Putting a helical minibinder on a greasy, arginine-rich patch

The difficulty with this site is that it asks for two things at once. The target is a thiamine phosphate synthase/TenI domain-containing protein from Rhodospirillales, and the patch in question mixes leucine and alanine side chains with several arginines. A binder has to cover the greasy part with side chains that are content to leave water, and it also has to give the positive charges something to pair with. The binder here is a 67-residue helical minibinder. Everything below, structures and outcomes alike, is computed: each effect comes from comparing a model's scores for the predicted interfaces, and nothing was measured at the bench.

Target sequence: MSAGIAAECLAVKRRHKSRLPNLWLLTDQQRCPNPLAAILRLPRHGRAGVLIRHHLPPDQRSTIIRLCHARGIALVIAGATESGAHLRGGRWHDARRPRRGLLTASAHNQIELQNAMRRHVDLVFLSPAFATSSHPGARPLGSVRWARLARSIKLPVLALGGIQPRSLRRLGRFCAGAGGIGLFNATED

Starting binder sequence: MDERRRRIERDFDAWLIDFLALARDIAKQYNSENSAGSDEFREALIEFVRERLRDIFREFRRRLRRA

Modelled complex:
């Protein structure tokens, strides 16, 4: 299954003029506490990114920074600015544009997308695109509303939440890629 | 002996040392923090080692041809 998502994101990259990574691993303490194995499986040389959303012990953090650098994988660590920066929900924080790496944001609606645009982020993760157990009770945007929201701003918009190869195709030409936690697990069987 | 060639050789040694340290750190963290080994992790690490060594030697040969 993760091979199918990588192929679909490659097709998106050919249609979209963005040079930014279009396949993203997003971590958390519960589902992906140690992302080393997943990072080793990501495509290299600018096609993939990693957003770390939880605390990492210093040795693990140092190893991940070096590994991402060696493989040409973009790295963003939420709450830090030495390797990218991330704006949650479009909320204003004291975080500044990083000296190196990407400024990313998450968004769930039009207001948060506009906030991301005002902050001049490099890309935004728009969620939840489809139903997912990670956010029980949250109503997904669905492909029509997701695409309408993505069209409304002039930034690369990546899909997050319930993404599968088939569902990624439904998001249309305004989709610049996909992200998730479980996208890179070995088998769907 | 060409000073440019000596610099290229020193750069290669530094790259190799840094790479071997990274590979060791990855393997150490897998063994110490994940008590259950995974064939999938081992295969991914071996493939990373292969791809990185291939790239480093290709780059070193390329620079030596131009030196």
């Amino acid at each position: 299954m993760s091979a199918g998502i990588a192929a679909e994101c490659l097709a998106v990259k050919r249609r979209h003029k963005s040079r930014l990574p279009n396949l993203w691993l997003l971590t958390d303490q519960q589902r992906c506490p140690n992302p080393l194995a997943a990072i080793l499986r990501l495509p290299r040389h600018g096609r993939a990114g990693v957003l770390i959303r939880h605390h990492l012990p210093p040795d693990q953090r140092s190893t991940i920074i070096r590994l991402c650098h060696a493989r040409g994988i973009a790295l963003v660590i939420a709450g830090a600015t030495e390797s990218g920066a991330h704006l949650r929900g479009g909320r204003w924080h004291d975080a500044r544009r990083p000296r190196r790496g990407l400024l990313t944001a998450s968004a769930h609606n039009q207001i948060e997308l506009q906030n991301a645009m005002r902050r001049h982020v490099d890309l935004v993760f728009l969620s939840p695109a489809f139903a997912t157990s990670s956010h029980p009770g949250a109503r997904p945007l669905g492909s029509v509303r997701w695409a309408r929201l993505a069209r409304s701003i002039k930034l690369p918009v990546l899909a997050l939440g319930g993404i599968q190869p088939r569902s990624l195709r439904r998001l249309g030409r305004f989709c610049a890629g996909a992200g998730g936690i479980g996208l890179f697990n070995a088998t769907e069987d | 002996m060409d000073e440019r060639r000596r610099r290229i050789e020193r750069d290669f040694d530094a790259w190799l040392i840094d790479f071997l340290a990274l590979a060791r750190d990855i393997a150490k963290q897998y063994n110490s923090e994940n008590s259950a080994g995974s064939d999938e992790f081992r295969e991914a690490l071996i493939e990373f080692v292969r791809e990185r060594l291939r790239d480093i030697f290709r780059e070193f040969r390329r620079r030596l041809r131009r030196a």

In the starting model, two binder helices share the work. On helix 1, Leu22 and Ile26 lie against the target's Leu67, with Leu22 also touching the target's Arg66. Asp25 forms a salt bridge with that arginine, while Gln29 and Glu33 hydrogen-bond to the target around Asp59, Gln60 and Thr63. On helix 2, Phe41 and Phe48 cover the target's Ala37, Leu40, Leu67, Ala70 and Arg71, and Glu51 and Asp55 pair with the target's Arg71 and Arg44. This is the first reference, and each design below is compared with the reference of its moment.

The first design makes one swap in the middle of helix 2, Phe48His. By the model it is far less likely to bind, and the reference stands. Phe48 touches the target's Leu40, Leu67, Ala70 and Arg71; with His48 the model finds no placement it trusts, so there are no new contacts to read. A likely reason is that histidine is smaller and more polar than the ring it replaces.

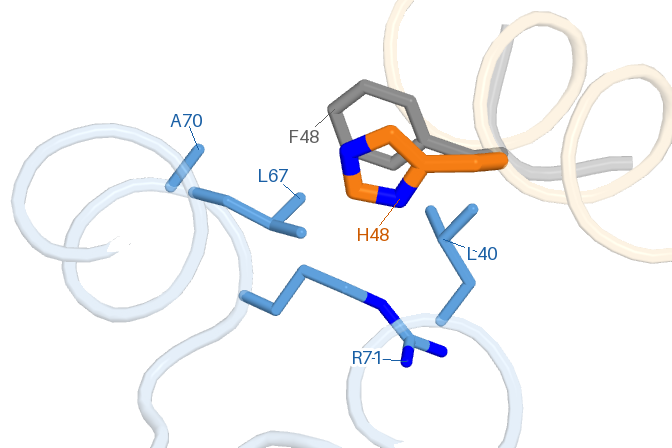
Close-up of Phe48His laid onto the earlier pose, with the old side chain gray, the new one orange and the target's Leu40, Leu67, Ala70 and Arg71 blue. Throughout, dashed lines are the polar contacts of just the one model drawn; the text goes by what most predictions agree on, which may be fewer bonds.

Next comes Asn34Ser, in the binder's loop between the helices. The modelled interaction is essentially unchanged, so the reference is kept. Neither the binder's Asn34 nor its replacement serine holds a steady contact with the target, which probably explains why the swap matters so little.

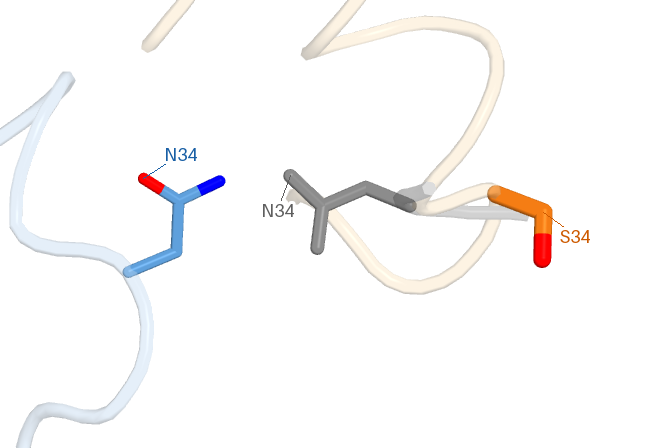
Close-up of the binder's Asn34Ser, with the target's own Asn34 drawn.

Phe41Leu swaps one greasy side chain for another near the start of helix 2. The modelled interaction gets weaker, and the reference remains. Phe41 covers the target's Ala37 and Leu40, whereas Leu41 reaches only Ala37. Nearby, Phe48 loses its contact with the target's Ala70, although Gln29 picks up Leu36. Leucine is still hydrophobic, so the loss plausibly comes from its smaller size and missing ring.

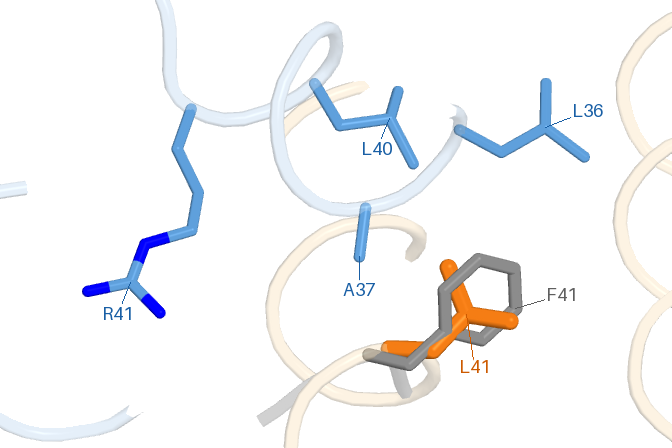
Close-up of Phe41Leu, with the target's Leu36, Ala37, Leu40 and Arg41 drawn.

Back on helix 1, Leu22Arg puts a charge where a greasy side chain sat. This design is far less likely to bind, by the model, and is not carried forward. Leu22 rests on the target's Arg66 and Leu67; Arg22 leaves the model without a dependable pose. One plain inference is that a second positive charge is unwelcome beside Arg66.

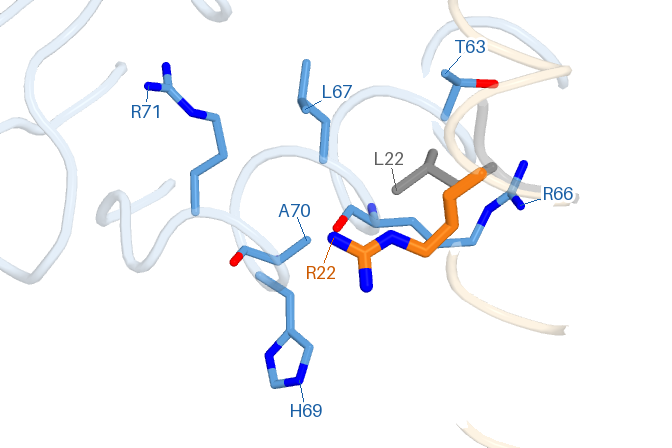
Close-up of Leu22Arg laid onto the earlier pose, with the target's Thr63, Arg66, Leu67, His69, Ala70 and Arg71 drawn.

Arg52Val + Asp55Ser changes two positions toward the far end of the helix 2 contact. The modelled interaction gets much weaker, and the reference is unchanged. Before, Arg52 touches the target's Ala70 and Asp55 forms a salt bridge with its Arg44; afterwards neither new residue has a reliable position. Losing the negative charge opposite Arg44 may contribute, but the pair doesn't show which swap does the harm.

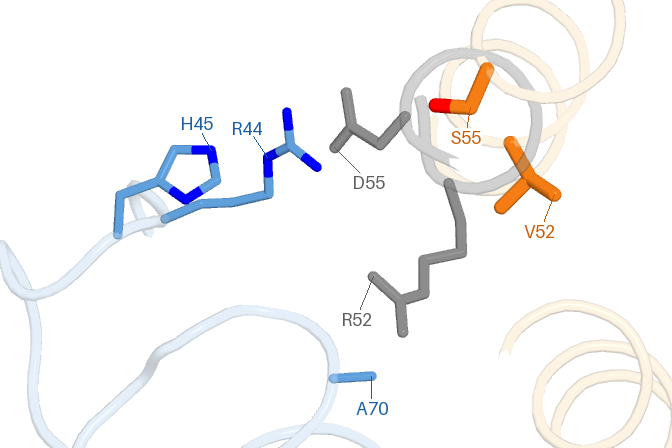
Close-up of Arg52Val and Asp55Ser, with the target's Arg44, His45 and Ala70 drawn.

Phe41Ser + Glu51His also works on helix 2. By the model this design is less likely to bind, so the reference holds. Ser41 has only faint contact with the target's Ala37 and Arg41, where Phe41 covered Ala37 and Leu40. His51 still touches Arg44 but gives up the salt bridge to Arg71. Greasy surface and a charge pair are lost together, and either could account for the drop.

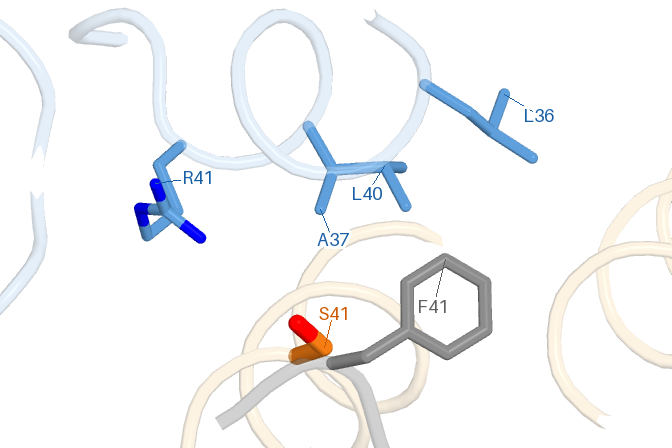
Close-up of Phe41Ser, with the target's Leu36, Ala37, Leu40 and Arg41 drawn.

Leu22Lys + Asp55Glu pairs a new charge on helix 1 with a longer acid on helix 2. The predicted binding is much weaker, and the reference stays put. Leu22's cover over the target's Arg66 and Leu67 and Asp55's salt bridge with Arg44 both vanish from view, because the model no longer commits to a pose. As with Leu22Arg, a positive charge near Arg66 is a reasonable suspect, though Asp55Glu can't be cleared.

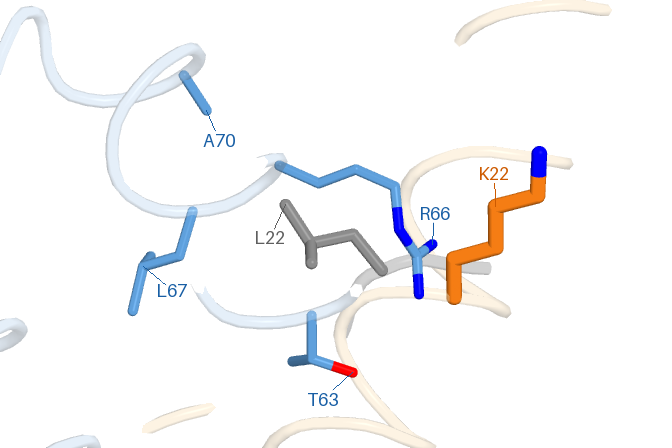
Close-up of Leu22Lys laid onto the earlier pose, with the target's Thr63, Arg66, Leu67 and Ala70 drawn.

Ile26Tyr + Arg52Gln touches the center of helix 1 and the outer part of helix 2. This design is far less likely to bind, by the model, and the reference is retained. Ile26 lies on the target's Leu67 and Arg52 on its Ala70; neither replacement is placed with confidence. Tyrosine is bulkier and more polar than isoleucine and may not fit the same space, but the two swaps aren't separated here.

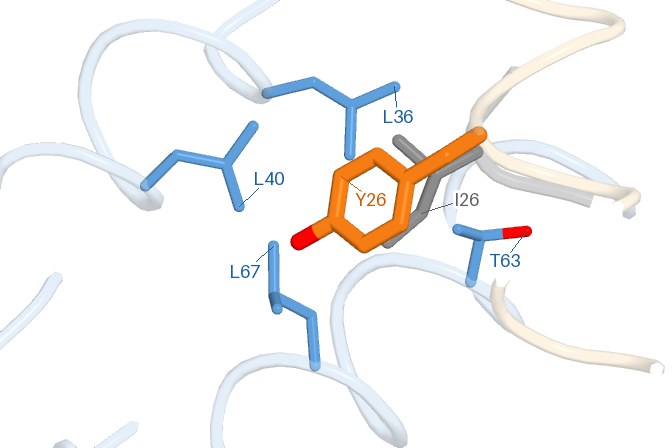
Close-up of Ile26Tyr laid onto the earlier pose, with the target's Leu36, Leu40, Thr63 and Leu67 drawn.

Ala44Leu enlarges a small side chain between Phe41 and Phe48 on helix 2. The modelled interaction gets stronger, and this design becomes the new reference. Ala44 only grazes the target's Leu40 and Arg41, while Leu44 lies firmly against both. The likely gain is extra hydrophobic contact at a spot the alanine was too short to fill.

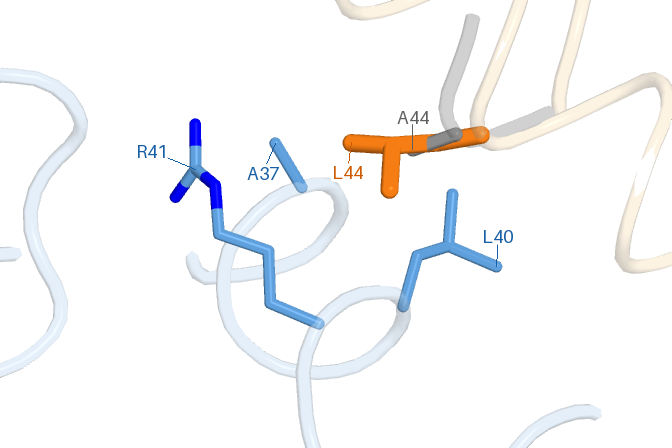
Close-up of Ala44Leu, with the target's Ala37, Leu40 and Arg41 drawn.

With Leu44 in place, Asp18Glu + Ala21Ser alters two helix 1 positions that both sit near the target's Arg66. By the model the result is more likely to bind, and both swaps carry forward. Asp18 and Ala21 had slight contact with Arg66; now Glu18 forms a salt bridge with it and Ser21 a hydrogen bond. The longer acid and the added hydroxyl both suit an arginine, but their shares of the gain can't be split.

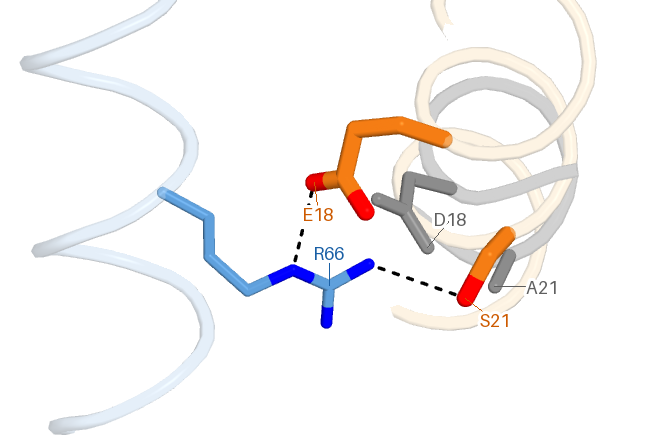
Close-up of Asp18Glu and Ala21Ser, with the target's Arg66 drawn.

Arg52Glu reverses the charge at a position already seen in two pairs. It leaves the modelled interaction about where it was, so the reference doesn't move. Arg52 touches the target's Ala70, and Glu52 instead forms salt bridges with the target's Arg44 and Arg71. Those arginines already have acidic partners in Glu51 and Asp55, which may be why another acid adds little.

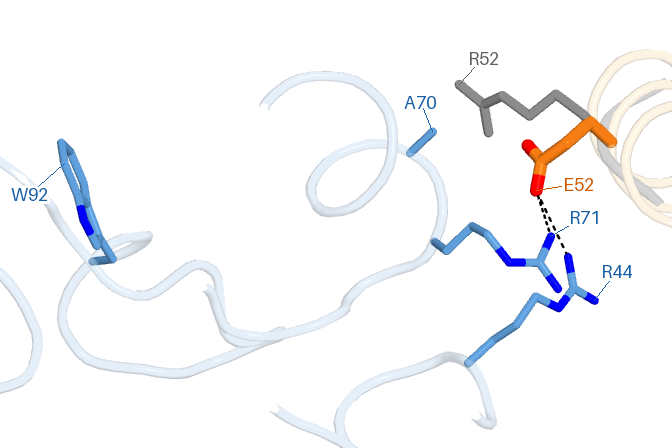
Close-up of Arg52Glu, with the target's Arg44, Ala70, Arg71 and Trp92 drawn.

Phe41Val + Phe48Leu trims both helix 2 phenylalanines to smaller greasy side chains. The modelled interaction becomes much weaker, and the reference is kept. In the reference, Phe41 covers the target's Leu36, Ala37 and Leu40, and Phe48 covers Leu40, Leu67 and Arg71. The double swap has no confident pose to compare. Both replacements are hydrophobic, so lost size and aromaticity are the likely trouble, without showing which position costs more.

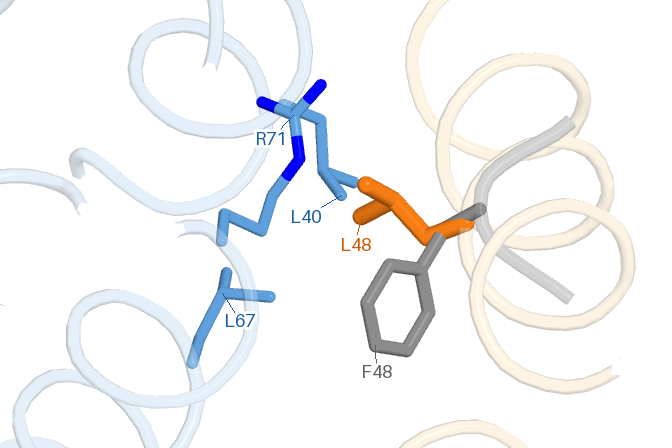
Close-up of Phe48Leu laid onto the earlier pose, with the target's Leu40, Leu67 and Arg71 drawn.

Phe19Leu sits on helix 1, away from the target. The modelled interaction gets stronger, and Leu19 joins the reference. The contacts don't explain this: neither side chain steadily touches the target, and the one listed change is a loss, Arg52 letting go of the target's Ala70. An effect within the binder itself is possible, but nothing here shows it.

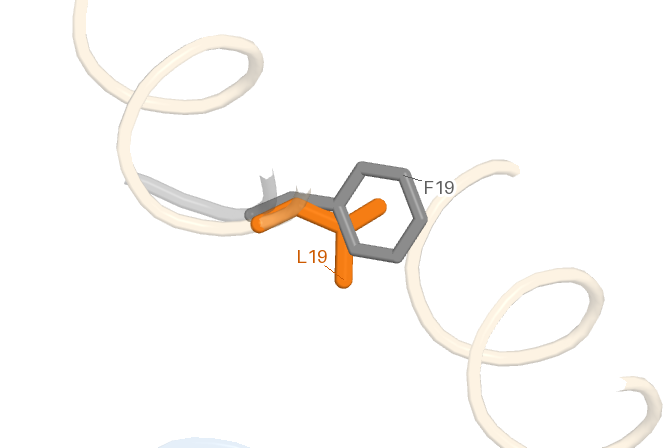
Close-up of Phe19Leu, with no target residue near enough to be drawn.

Glu33Ala + Asp39Glu changes the end of helix 1 and the beginning of helix 2. The design is about as likely to bind as before, by the model, and the reference stays. Glu33 hydrogen-bonds to the target's Asn34 and Gln60, while Ala33 keeps only a faint touch on Asn34. Position 39 has no steady contact either way. These hydrogen bonds seem to be worth little, unless Asp39Glu hides a cost.

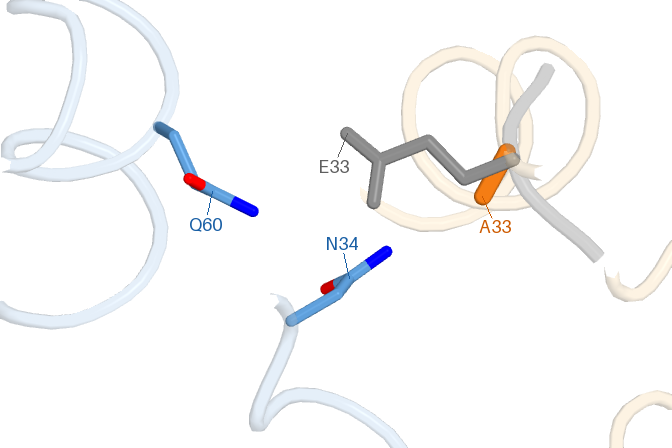
Close-up of Glu33Ala, with the target's Asn34 and Gln60 drawn.

Ile26His tests the center of helix 1 on its own. By the model it is far less likely to bind, and the reference is unaffected. Ile26 covers the target's Leu36 and Leu67, and with His26 the predicted pose can't be trusted. A polar ring is probably a poor match for two leucines.

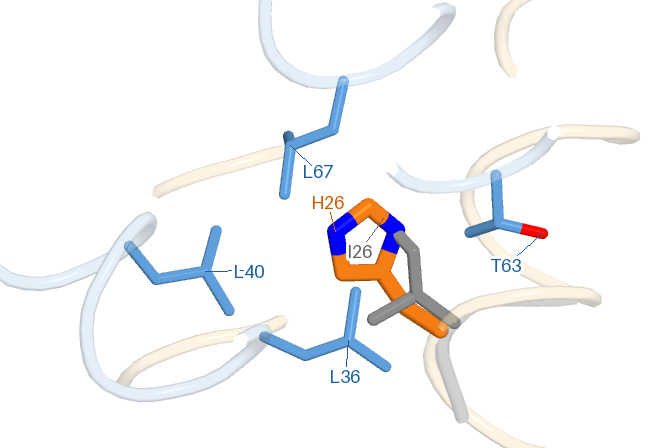
Close-up of Ile26His laid onto the earlier pose, with the target's Leu36, Leu40, Thr63 and Leu67 drawn.

Asp25Ser removes a negative charge one residue before Ile26. Little changes in the modelled interaction, and the reference remains. Asp25 has a salt bridge with the target's Arg66; Ser25 only brushes Arg66 and Thr63, and Glu33 loses some contact with Asn34. Glu18 also pairs with Arg66 in the reference, which may cushion the loss.

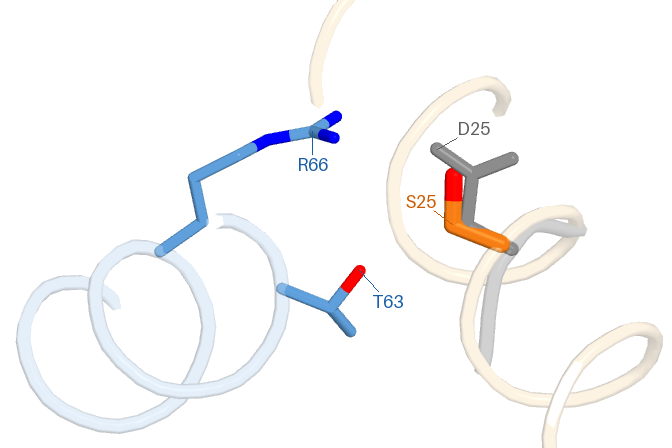
Close-up of Asp25Ser, with the target's Thr63 and Arg66 drawn.

Tyr30Gln replaces an aromatic side chain near the end of helix 1. The modelled interaction holds steady, and the reference is kept. Tyr30 has only light contact with the target's Leu36 and Ala37, and Gln30 touches them just as lightly, along with Asn34. With so little contact at stake, a neutral result makes sense.

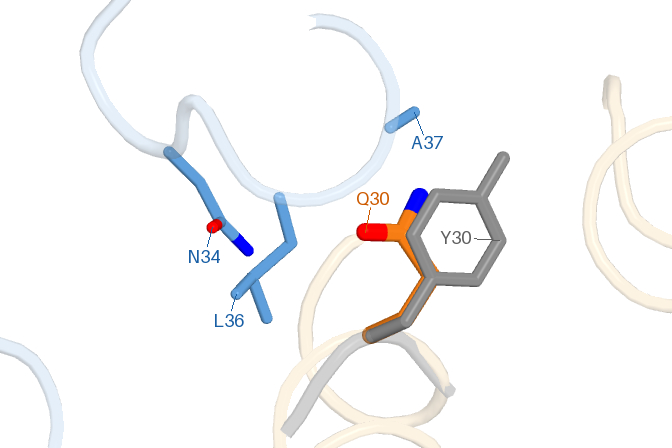
Close-up of Tyr30Gln, with the target's Asn34, Leu36 and Ala37 drawn.

Glu33Ser revisits position 33 alone. It comes out level with the reference, by the model, and isn't carried forward. Ser33 keeps a hydrogen bond to the target's Asn34 but loses the one to Gln60. That fits the earlier alanine result: this polar edge seems to tolerate change.

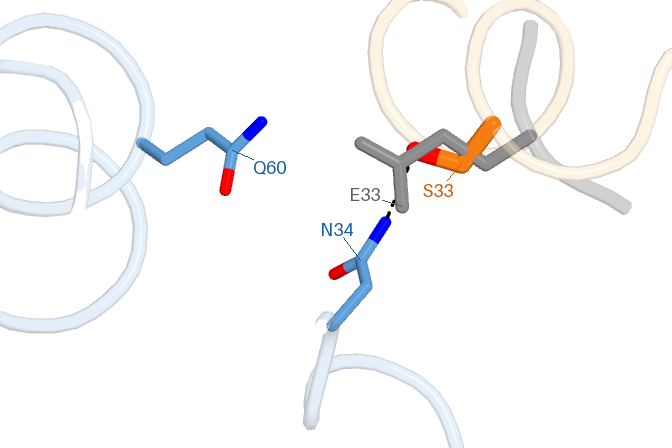
Close-up of Glu33Ser, with the target's Asn34 and Gln60 drawn.

The overall best is therefore the reference carrying Asp18Glu, Phe19Leu, Ala21Ser and Ala44Leu, and by the model it is far more likely to bind than the starting design.

Final binder sequence: MDERRRRIERDFDAWLIELLSLARDIAKQYNSENSAGSDEFRELLIEFVRERLRDIFREFRRRLRRA

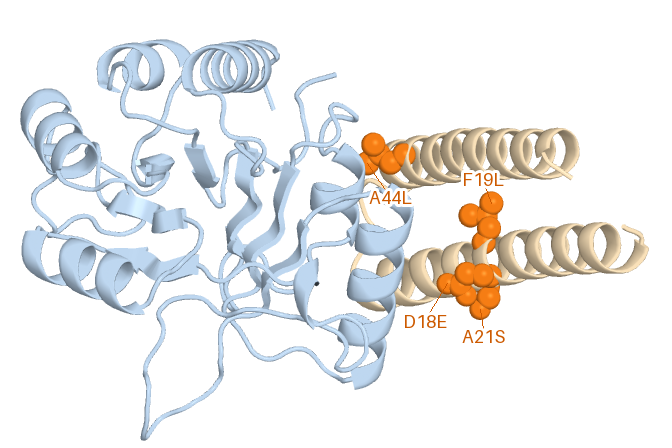
The whole final complex, with the target pale blue, the binder pale orange and the side chains that differ from the start shown as orange spheres.

What does this target want from a binder? The predictions favor a greasy core first. Positions 22 and 26 on helix 1 should stay hydrophobic: Ile26His alone and Leu22Arg alone both fare far worse. On helix 2, position 41 favors phenylalanine over leucine, and position 48 does poorly with histidine. The combined trimming of both phenylalanines agrees, though it can't say how position 48 alone takes leucine. Position 44 rewards leucine over alanine, against the target's Leu40 and Arg41.

Around that core, the target's arginines call for acids and other polar partners. Glu18 and Ser21 together improve the predicted fit to Arg66, while Asp25 is less critical once they are there. Glu51 and Asp55 face Arg44 and Arg71, and keeping them acidic is sensible, but they were changed only alongside other swaps, so their separate worth is unsettled. Position 52 accepts arginine or glutamate about equally. Gln29 bonds to the target's Asp59 backbone and Thr63 and was never varied, so its value is untested.

The things to avoid are positive charge at position 22, polar side chains at position 26, and shrinking Phe41. Positions 30 and 33 look like the freer places to make changes for other reasons. Phe19Leu is a reminder that a residue with no steady target contact can still shift the prediction, for reasons the contacts don't reveal.